# Mutating a minibinder against RlpA

The target is the probable endolytic peptidoglycan transglycosylase RlpA from bacteria, or one domain of it: MEVERCGIDDRRICPAYIRGLASYYADPYHGRQTPYGRAYDMHGYYAASPDLPLGSLLMVRNLKNGREVRVKVIDRGPLKAGRVLDLSYSAARDLDMIKDGVVEVQAQVLRCGE

The starting binder has 67 residues: DEDYENKTYSDFFKLLKKAKTLKEFKKVFSLFYKFMHKKLKEDDSDEVEKEFNAFMYIFYLYEKRLR

Backbone model:
Amino acid sequence: MEVERCGIDDRRICPAYIRGLASYYADPYHGRQTPYGRAYDMHGYYAASPDLPLGSLLMVRNLKNGREVRVKVIDRGPLKAGRVLDLSYSAARDLDMIKDGVVEVQAQVLRCGE
Amino acid sequence: DEDYENKTYSDFFKLLKKAKTLKEFKKVFSLFYKFMHKKLKEDDSDEVEKEFNAFMYIFYLYEKRLR
């Protein structure tokens, strides 16, 4: 049995998957450090999530075309109903979703928050 | 960062047309990206999101030409 857990505290369990709408409209921390000590950059592979632990590593699949990309959760948001992830520009580009804007995704939690 | 706050869409298109290299393009794109995110923070309506998406797609197409 494979269980996804965050850090040493096993009382917080990441779901194996999340599914919903993803956009790429997140406010970039371009050139600034995040609480993780790493600058959020539109050219990097990062995401915002309303509730996944920061540091979680995700494999995001664009359900329209089957493309996948790995991202690290570094921020909270989006707050808009139905939105589960807000992706960096480069992640959205690799998912071939720039023209679409908002697409349905399924994200597998590869590692629950570091 | 102060440079993008006083710019119009026309200003960004002029800068975009002058960009001949990927390096020059990325500089304009980063400034435009910050400009549009400020507008989205002020107004997150579907109309502003569609506007953002349309312009990001134009910039994306310019990027492809330079690669």

The site combines exposed aromatic and nonpolar target residues (Tyr24, Tyr25, Met42, Tyr89, Ile98) with positively charged ones (Lys80, Arg83, Arg93, Lys99). The binder faces it with helices 2 and 3.

All structures and binding outcomes here are computed predictions, not laboratory measurements. Each round mutates the incumbent, the best design so far.

## Round 1: F35Y, E49R

Q: What do F35Y in helix 2 and E49R in helix 3 do?

A: Predicted binding is far weaker, and the complex cannot be modelled confidently. Binder Phe35 has no stable target contact, whereas Glu49 rests against target Tyr25 and forms salt bridges with Lys80 and Arg83. Arginine would turn that attraction into repulsion, the likelier cause. The starting design remains the incumbent.

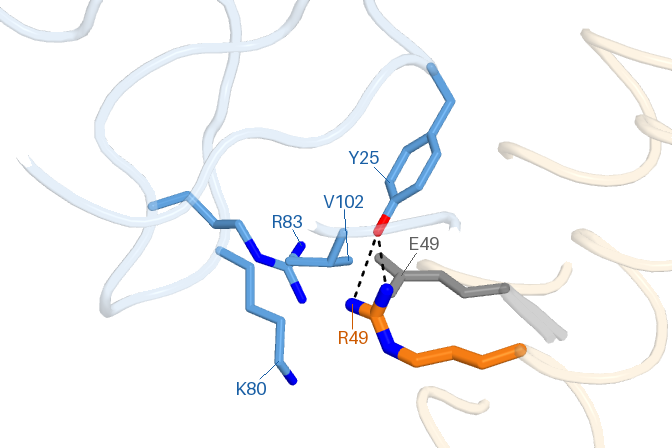
E49R near target Tyr25, Lys80 and Arg83, with the old side chain gray, the new one orange and target residues blue. These views use one predicted model apiece and draw its polar contacts as dashes; the discussion ignores those that don't recur across predictions.

## Round 2: F52H, Y57K

Q: How does helix 3 respond to F52H and Y57K?

A: The variant ranks far lower, with no reliable placement. In the incumbent, Phe52 lies against target Tyr24 and Tyr25, and binder Tyr57 against target Ile98 and Lys99. Histidine offers a smaller, more polar ring, and lysine brings like charge toward Lys99, so either could be responsible.

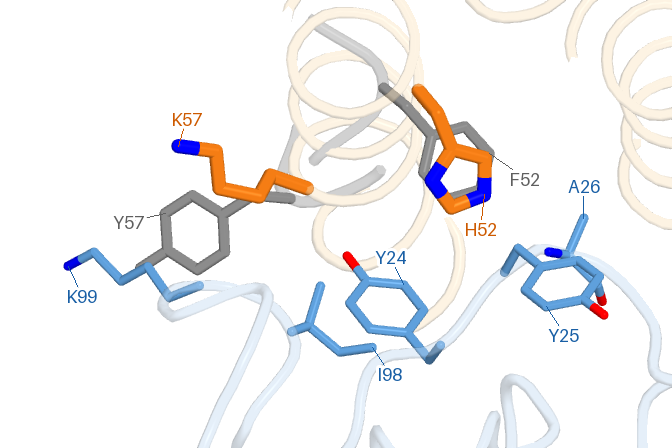
F52H and Y57K with target Tyr24, Tyr25, Ile98 and Lys99.

## Round 3: D44P, E49L

Q: What follows from D44P in a loop, together with E49L?

A: The pair is predicted to be highly deleterious, leaving the binding mode uncertain. Binder Asp44 makes a backbone hydrogen bond to target Lys80, which rigid proline might disturb. Leucine, being uncharged, cannot replace the salt bridges of binder Glu49.

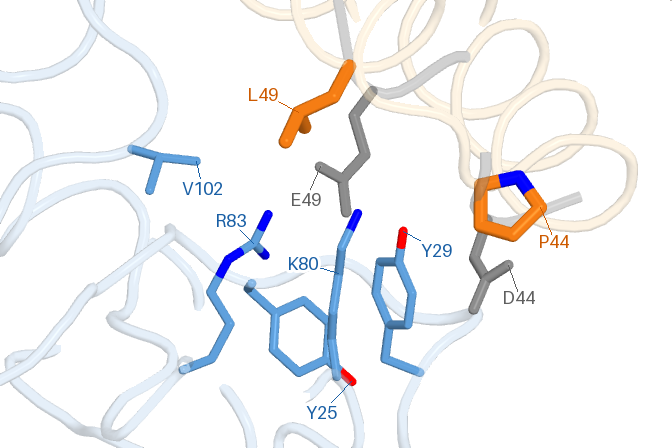
D44P and E49L with target Tyr25, Lys80 and Arg83.

## Round 4: F29Y, F52Y

Q: What happens when F29Y and F52Y each add a hydroxyl?

A: The design is predicted to bind far worse, and no dependable complex emerges. Binder Phe29, in helix 2, sits against target Met42 and Tyr89, while binder Phe52 meets target Tyr24 and Tyr25. Burying a hydroxyl without a partner is costly, which may be the trouble at either position.

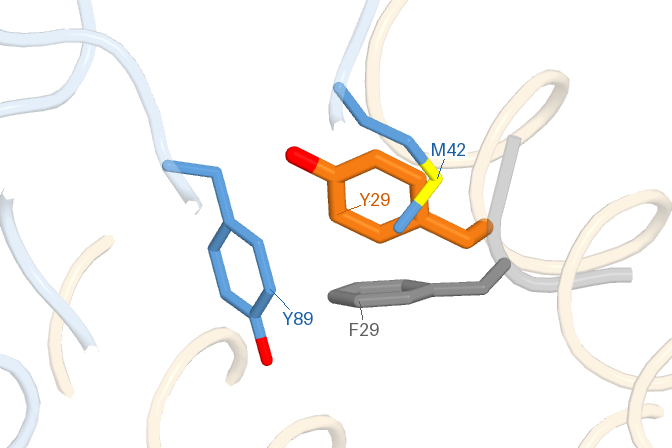
F29Y beside target Met42 and Tyr89.

## Round 5: Y33E, Y57F

Q: How do Y33E in helix 2 and Y57F fare?

A: They rank far below the incumbent, with the binder's position unresolved. Binder Tyr33 covers target Met42, a nonpolar neighbor that may suit glutamate poorly. Y57F keeps a ring for target Ile98 and Lys99, though losing the hydroxyl could also matter.

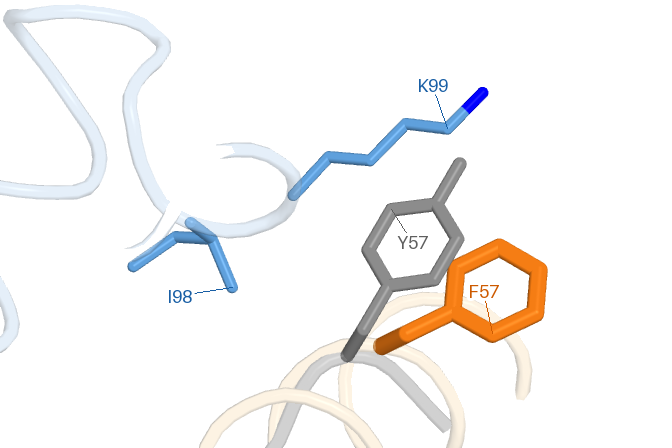
Y57F laid onto the earlier design's pose, beside target Ile98 and Lys99.

## Round 6: Y33H, F52N, E63T

Q: What is the effect of Y33H, F52N and E63T?

A: Predicted binding is much weaker, without a trustworthy pose. Binder Glu63, in helix 3, hydrogen-bonds to target Tyr89 and pairs with Arg93; threonine is shorter and neutral. The other mutations shrink the nonpolar surface offered to target Met42, Tyr24 and Tyr25. Their contributions cannot be separated.

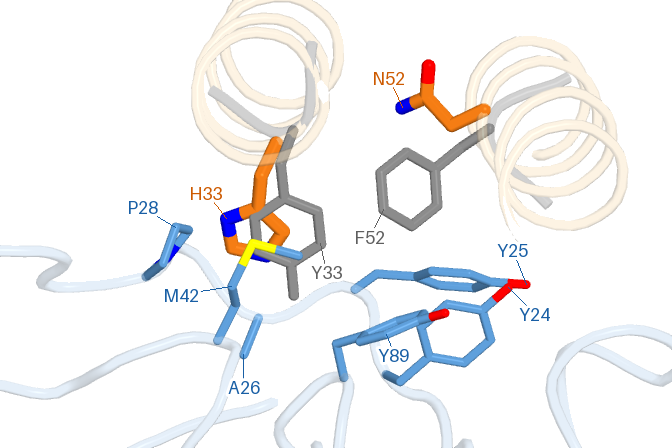
Y33H and F52N overlaid on the earlier pose, with target Tyr24, Tyr25 and Met42.

## Round 7: N53K, M56S, Y60H

Q: Where do N53K, M56S and Y60H, all in helix 3, leave the design?

A: It ranks far lower and cannot be placed confidently. Binder Asn53 hydrogen-bonds to target Tyr24 and the Lys99 backbone. Binder Met56 touches target Tyr24 and Tyr89, and binder Tyr60 lies against target Arg93 and Ile98. The mutations plausibly thin this packing while adding positive charge near Lys99.

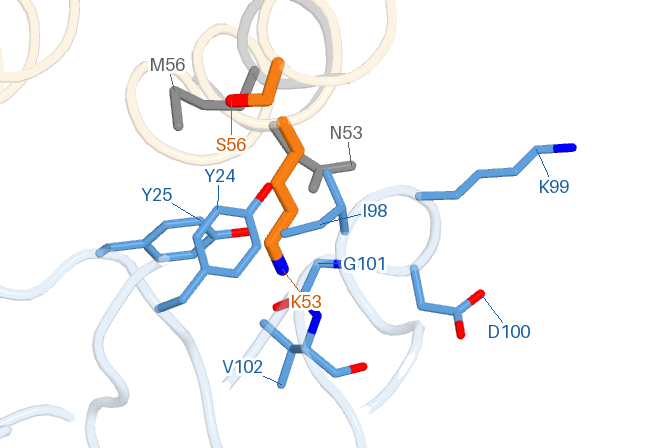
N53K and M56S overlaid on the earlier pose, with target Tyr24, Tyr25 and Lys99.

## Round 8: F29Y, E49K, E63I

Q: What comes of combining F29Y, E49K and E63I?

A: The combination is predicted to be strongly deleterious, and its bound arrangement is unclear. It removes the glutamates that pair with target Lys80, Arg83 and Arg93, and adds a hydroxyl near Met42. Poorer charge matching is a reasonable explanation, although F29Y may contribute.

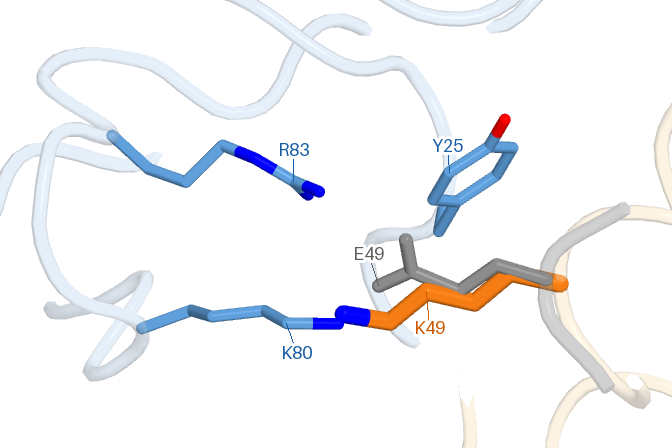
E49K overlaid on the earlier pose, with target Tyr25, Lys80 and Arg83.

## Round 9: F29Y, K41G, F52Q

Q: How does the binder take F29Y, K41G and F52Q?

A: It is predicted to bind much worse, with no convincing complex. Binder Lys41 lacks a lasting target contact, but glycine may loosen helix 2. Glutamine removes the ring facing target Tyr24 and Tyr25, and F29Y again alters the one facing Met42 and Tyr89. The starting design is still the incumbent.

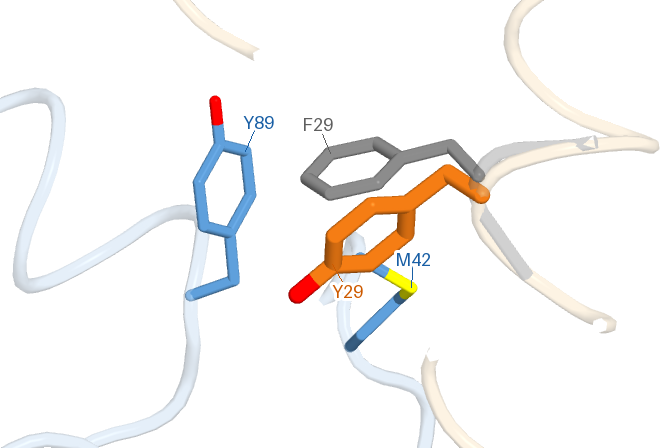
F29Y overlaid on the earlier pose, beside target Met42 and Tyr89.

## Round 10: K26Y, N53H

Q: What do K26Y in helix 2 and N53H do?

A: Predicted binding is stronger, and both mutations enter the new incumbent. Binder Lys26 has no stable contact, but its tyrosine replacement reaches target His43. Binder His53 trades asparagine's hydrogen bonds for packing against target Tyr24 and Gly101. Binder Tyr33 and Phe52 also gain contact with target Ala26, while binder Glu49 leaves target Tyr25. The new rings probably cover more target surface, but neither can be credited alone.

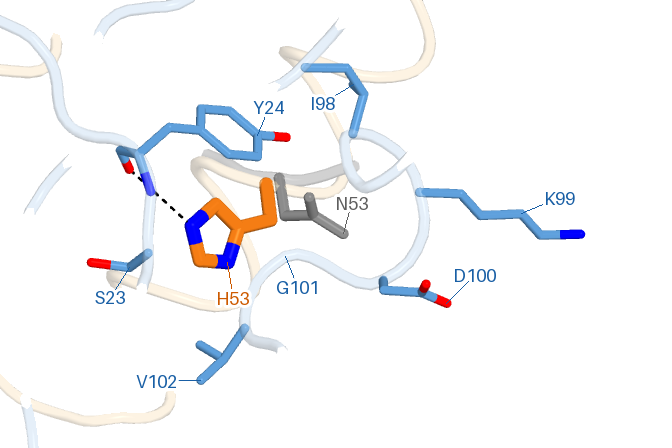
N53H with target Ser23, Tyr24, Lys99 and Gly101.

## Round 11: L40E, S45L, Y57F

Q: How do L40E in helix 2, S45L in the following loop and Y57F fare?

A: The variant ranks lower and is set aside. Binder position 40 holds no steady contact in either design, and S45L loses a faint touch on target Lys80. Binder Phe57 still meets target Ile98 and Lys99. Elsewhere, binder Phe29 exchanges target Tyr89 for Ala26, Asp27 and Pro28, while binder Tyr26 and Tyr33 lose target His43 and Ala26, respectively. This rearrangement along helix 2 may explain the drop.

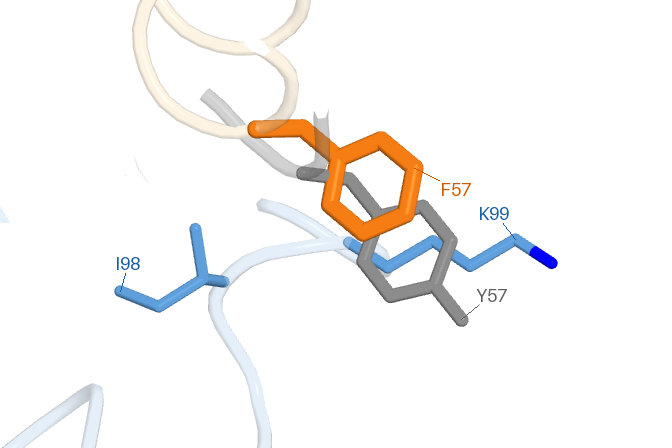
Y57F beside target Ile98 and Lys99.

## Round 12: S10K, Y33S, D44L

Q: What follows from S10K in helix 1, Y33S and D44L?

A: The set is predicted to be beneficial, and all three mutations carry forward. Binder position 10 has no regular target contact before or after. Binder Ser33 only grazes target Ala26 and Asp27, where tyrosine pressed against Ala26 and Met42. Binder Leu44 preserves the backbone hydrogen bond to target Lys80. A small serine might let helix 2 settle closer, but the contacts do not clearly explain the gain.

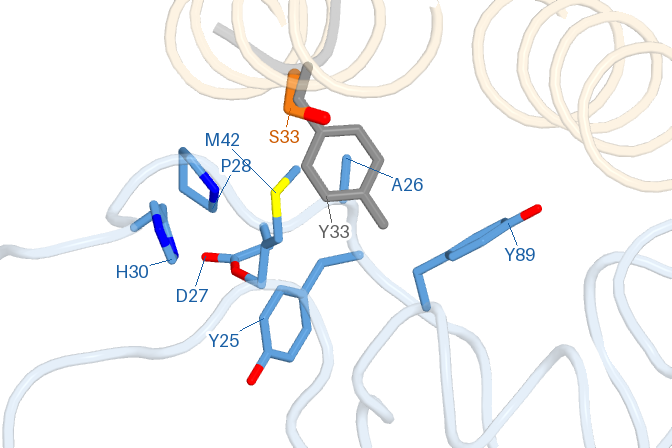
Y33S with target Ala26, Asp27, Pro28 and Met42.

## Round 13: K23E, F29L

Q: How does helix 2 respond to K23E and F29L?

A: The design is predicted to bind worse than the incumbent. Neither residue at binder position 23 steadily engages the target, and binder Leu29 keeps phenylalanine's partners, target Met42 and Tyr89. Leucine may fill that space less well than a flat ring, though the K23E charge reversal could also count.

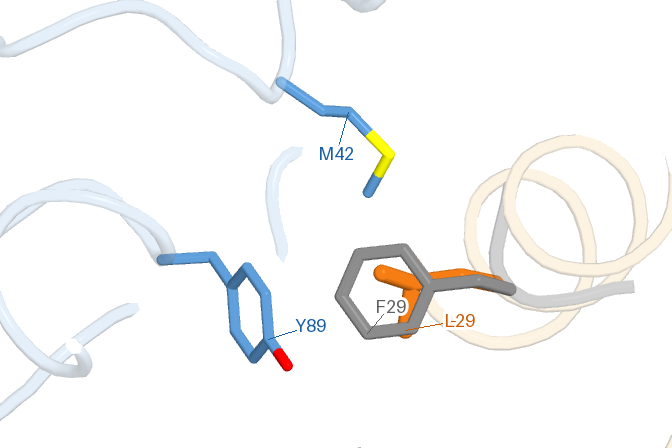
F29L beside target Met42 and Tyr89.

## Round 14: F25W, F29L, K39I

Q: What is the effect of F25W, F29L and K39I, all in helix 2?

A: Predicted binding is weaker, so the incumbent stays. Binder Trp25 newly reaches target Tyr89, but binder Leu29 leaves target Met42 and Tyr89 for Ala26. Binder position 39 remains without a stable partner.

Binder Glu49 gains a salt bridge to target Lys80, and binder His53 a hydrogen bond to the target Gly101 backbone. Meanwhile, binder Tyr26 loses target Met42, and binder Lys34 and His37 lose target Pro28. The lost packing appears to outweigh the gains.

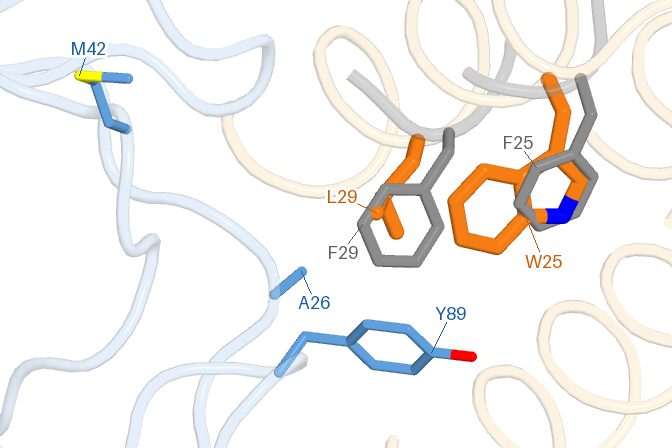
F25W and F29L with target Ala26, Met42 and Tyr89.

## Round 15: K23E, F29L, L40M

Q: What happens when L40M accompanies K23E and F29L?

A: This variant ranks lower than the incumbent. Binder positions 23 and 40 lack persistent contacts either way. Binder Leu29 keeps target Tyr89 but swaps Met42 for Ala26, whose backbone gains a hydrogen bond from binder Ser33. Every design carrying F29L ranks lower, suggesting that the ring matters, although the mutation is never tested alone.

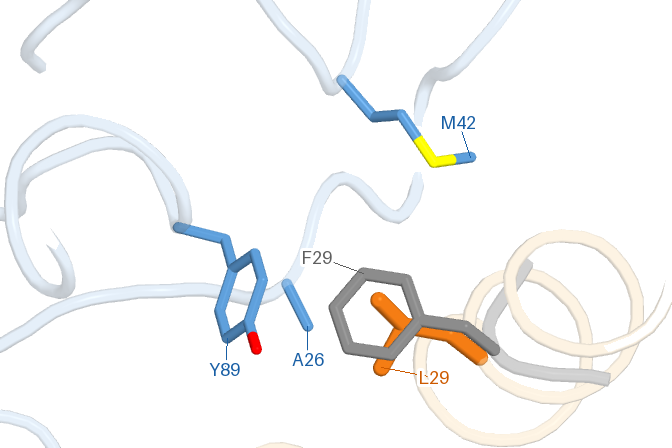
F29L with target Ala26, Met42 and Tyr89.

## Round 16: S33G, L44V, E49A

Q: Where do S33G, L44V and E49A leave the design?

A: They are predicted to be deleterious and are not kept. Binder Gly33 brushes target Ala26 and Pro28, and binder Val44 retains the backbone hydrogen bond to target Lys80. Binder Ala49 still touches Lys80 but loses the salt bridge to target Arg83. That loss is a plausible cause, as is glycine's tendency to destabilize helices.

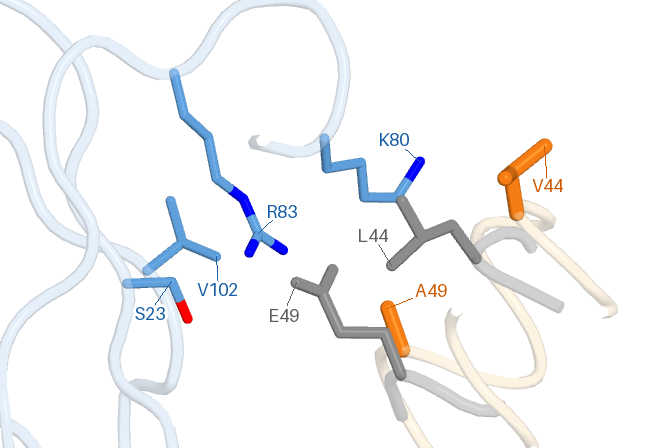
E49A and L44V with target Ser23, Lys80, Arg83 and Val102.

## The resulting design

The best design overall comes from round 12: DEDYENKTYKDFFKLLKKAKTLKEFYKVFSLFSKFMHKKLKEDLSDEVEKEFHAFMYIFYLYEKRLR

It carries S10K, K26Y, Y33S, D44L and N53H, ranks far higher than the start, and has a confidently predicted interface.

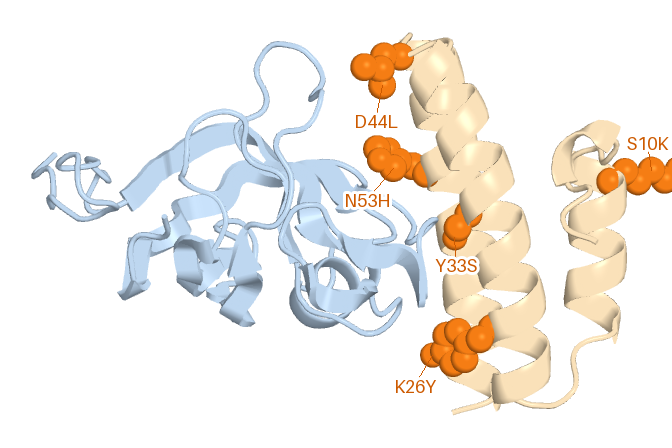
The final complex, with the target pale blue, the binder pale orange and side chains that differ from the start as orange spheres.

## What this target wants from a binder

The predictions favor an aromatic and nonpolar core. Binder Phe29 covers target Met42 and Tyr89, while binder Phe52 and Met56 gather around target Tyr24. Binder Tyr57 and Tyr60 extend that surface over target Ile98, Lys99 and Arg93.

Around this core, they favor acidic side chains: binder Asp46, Glu49 and Glu63 pair with target Lys80, Arg83 and Arg93, respectively. Binder position 44 reaches Lys80 through a backbone hydrogen bond and needs no charge for it.

The best model also has rings at binder position 26, against target Met42 and His43, and at binder position 53, where histidine meets target Tyr24 and Gly101 and hydrogen-bonds to Ser23. Serine suffices at binder position 33, with nearby Lys34 and His37 resting on target Pro28.

The predictions argue against losing or reversing the charge at binder position 49, replacing Phe29 or Phe52 even with similar residues, and putting small polar side chains in the packing face of helix 3. Because the mutations always come in groups, each single-position preference remains an inference.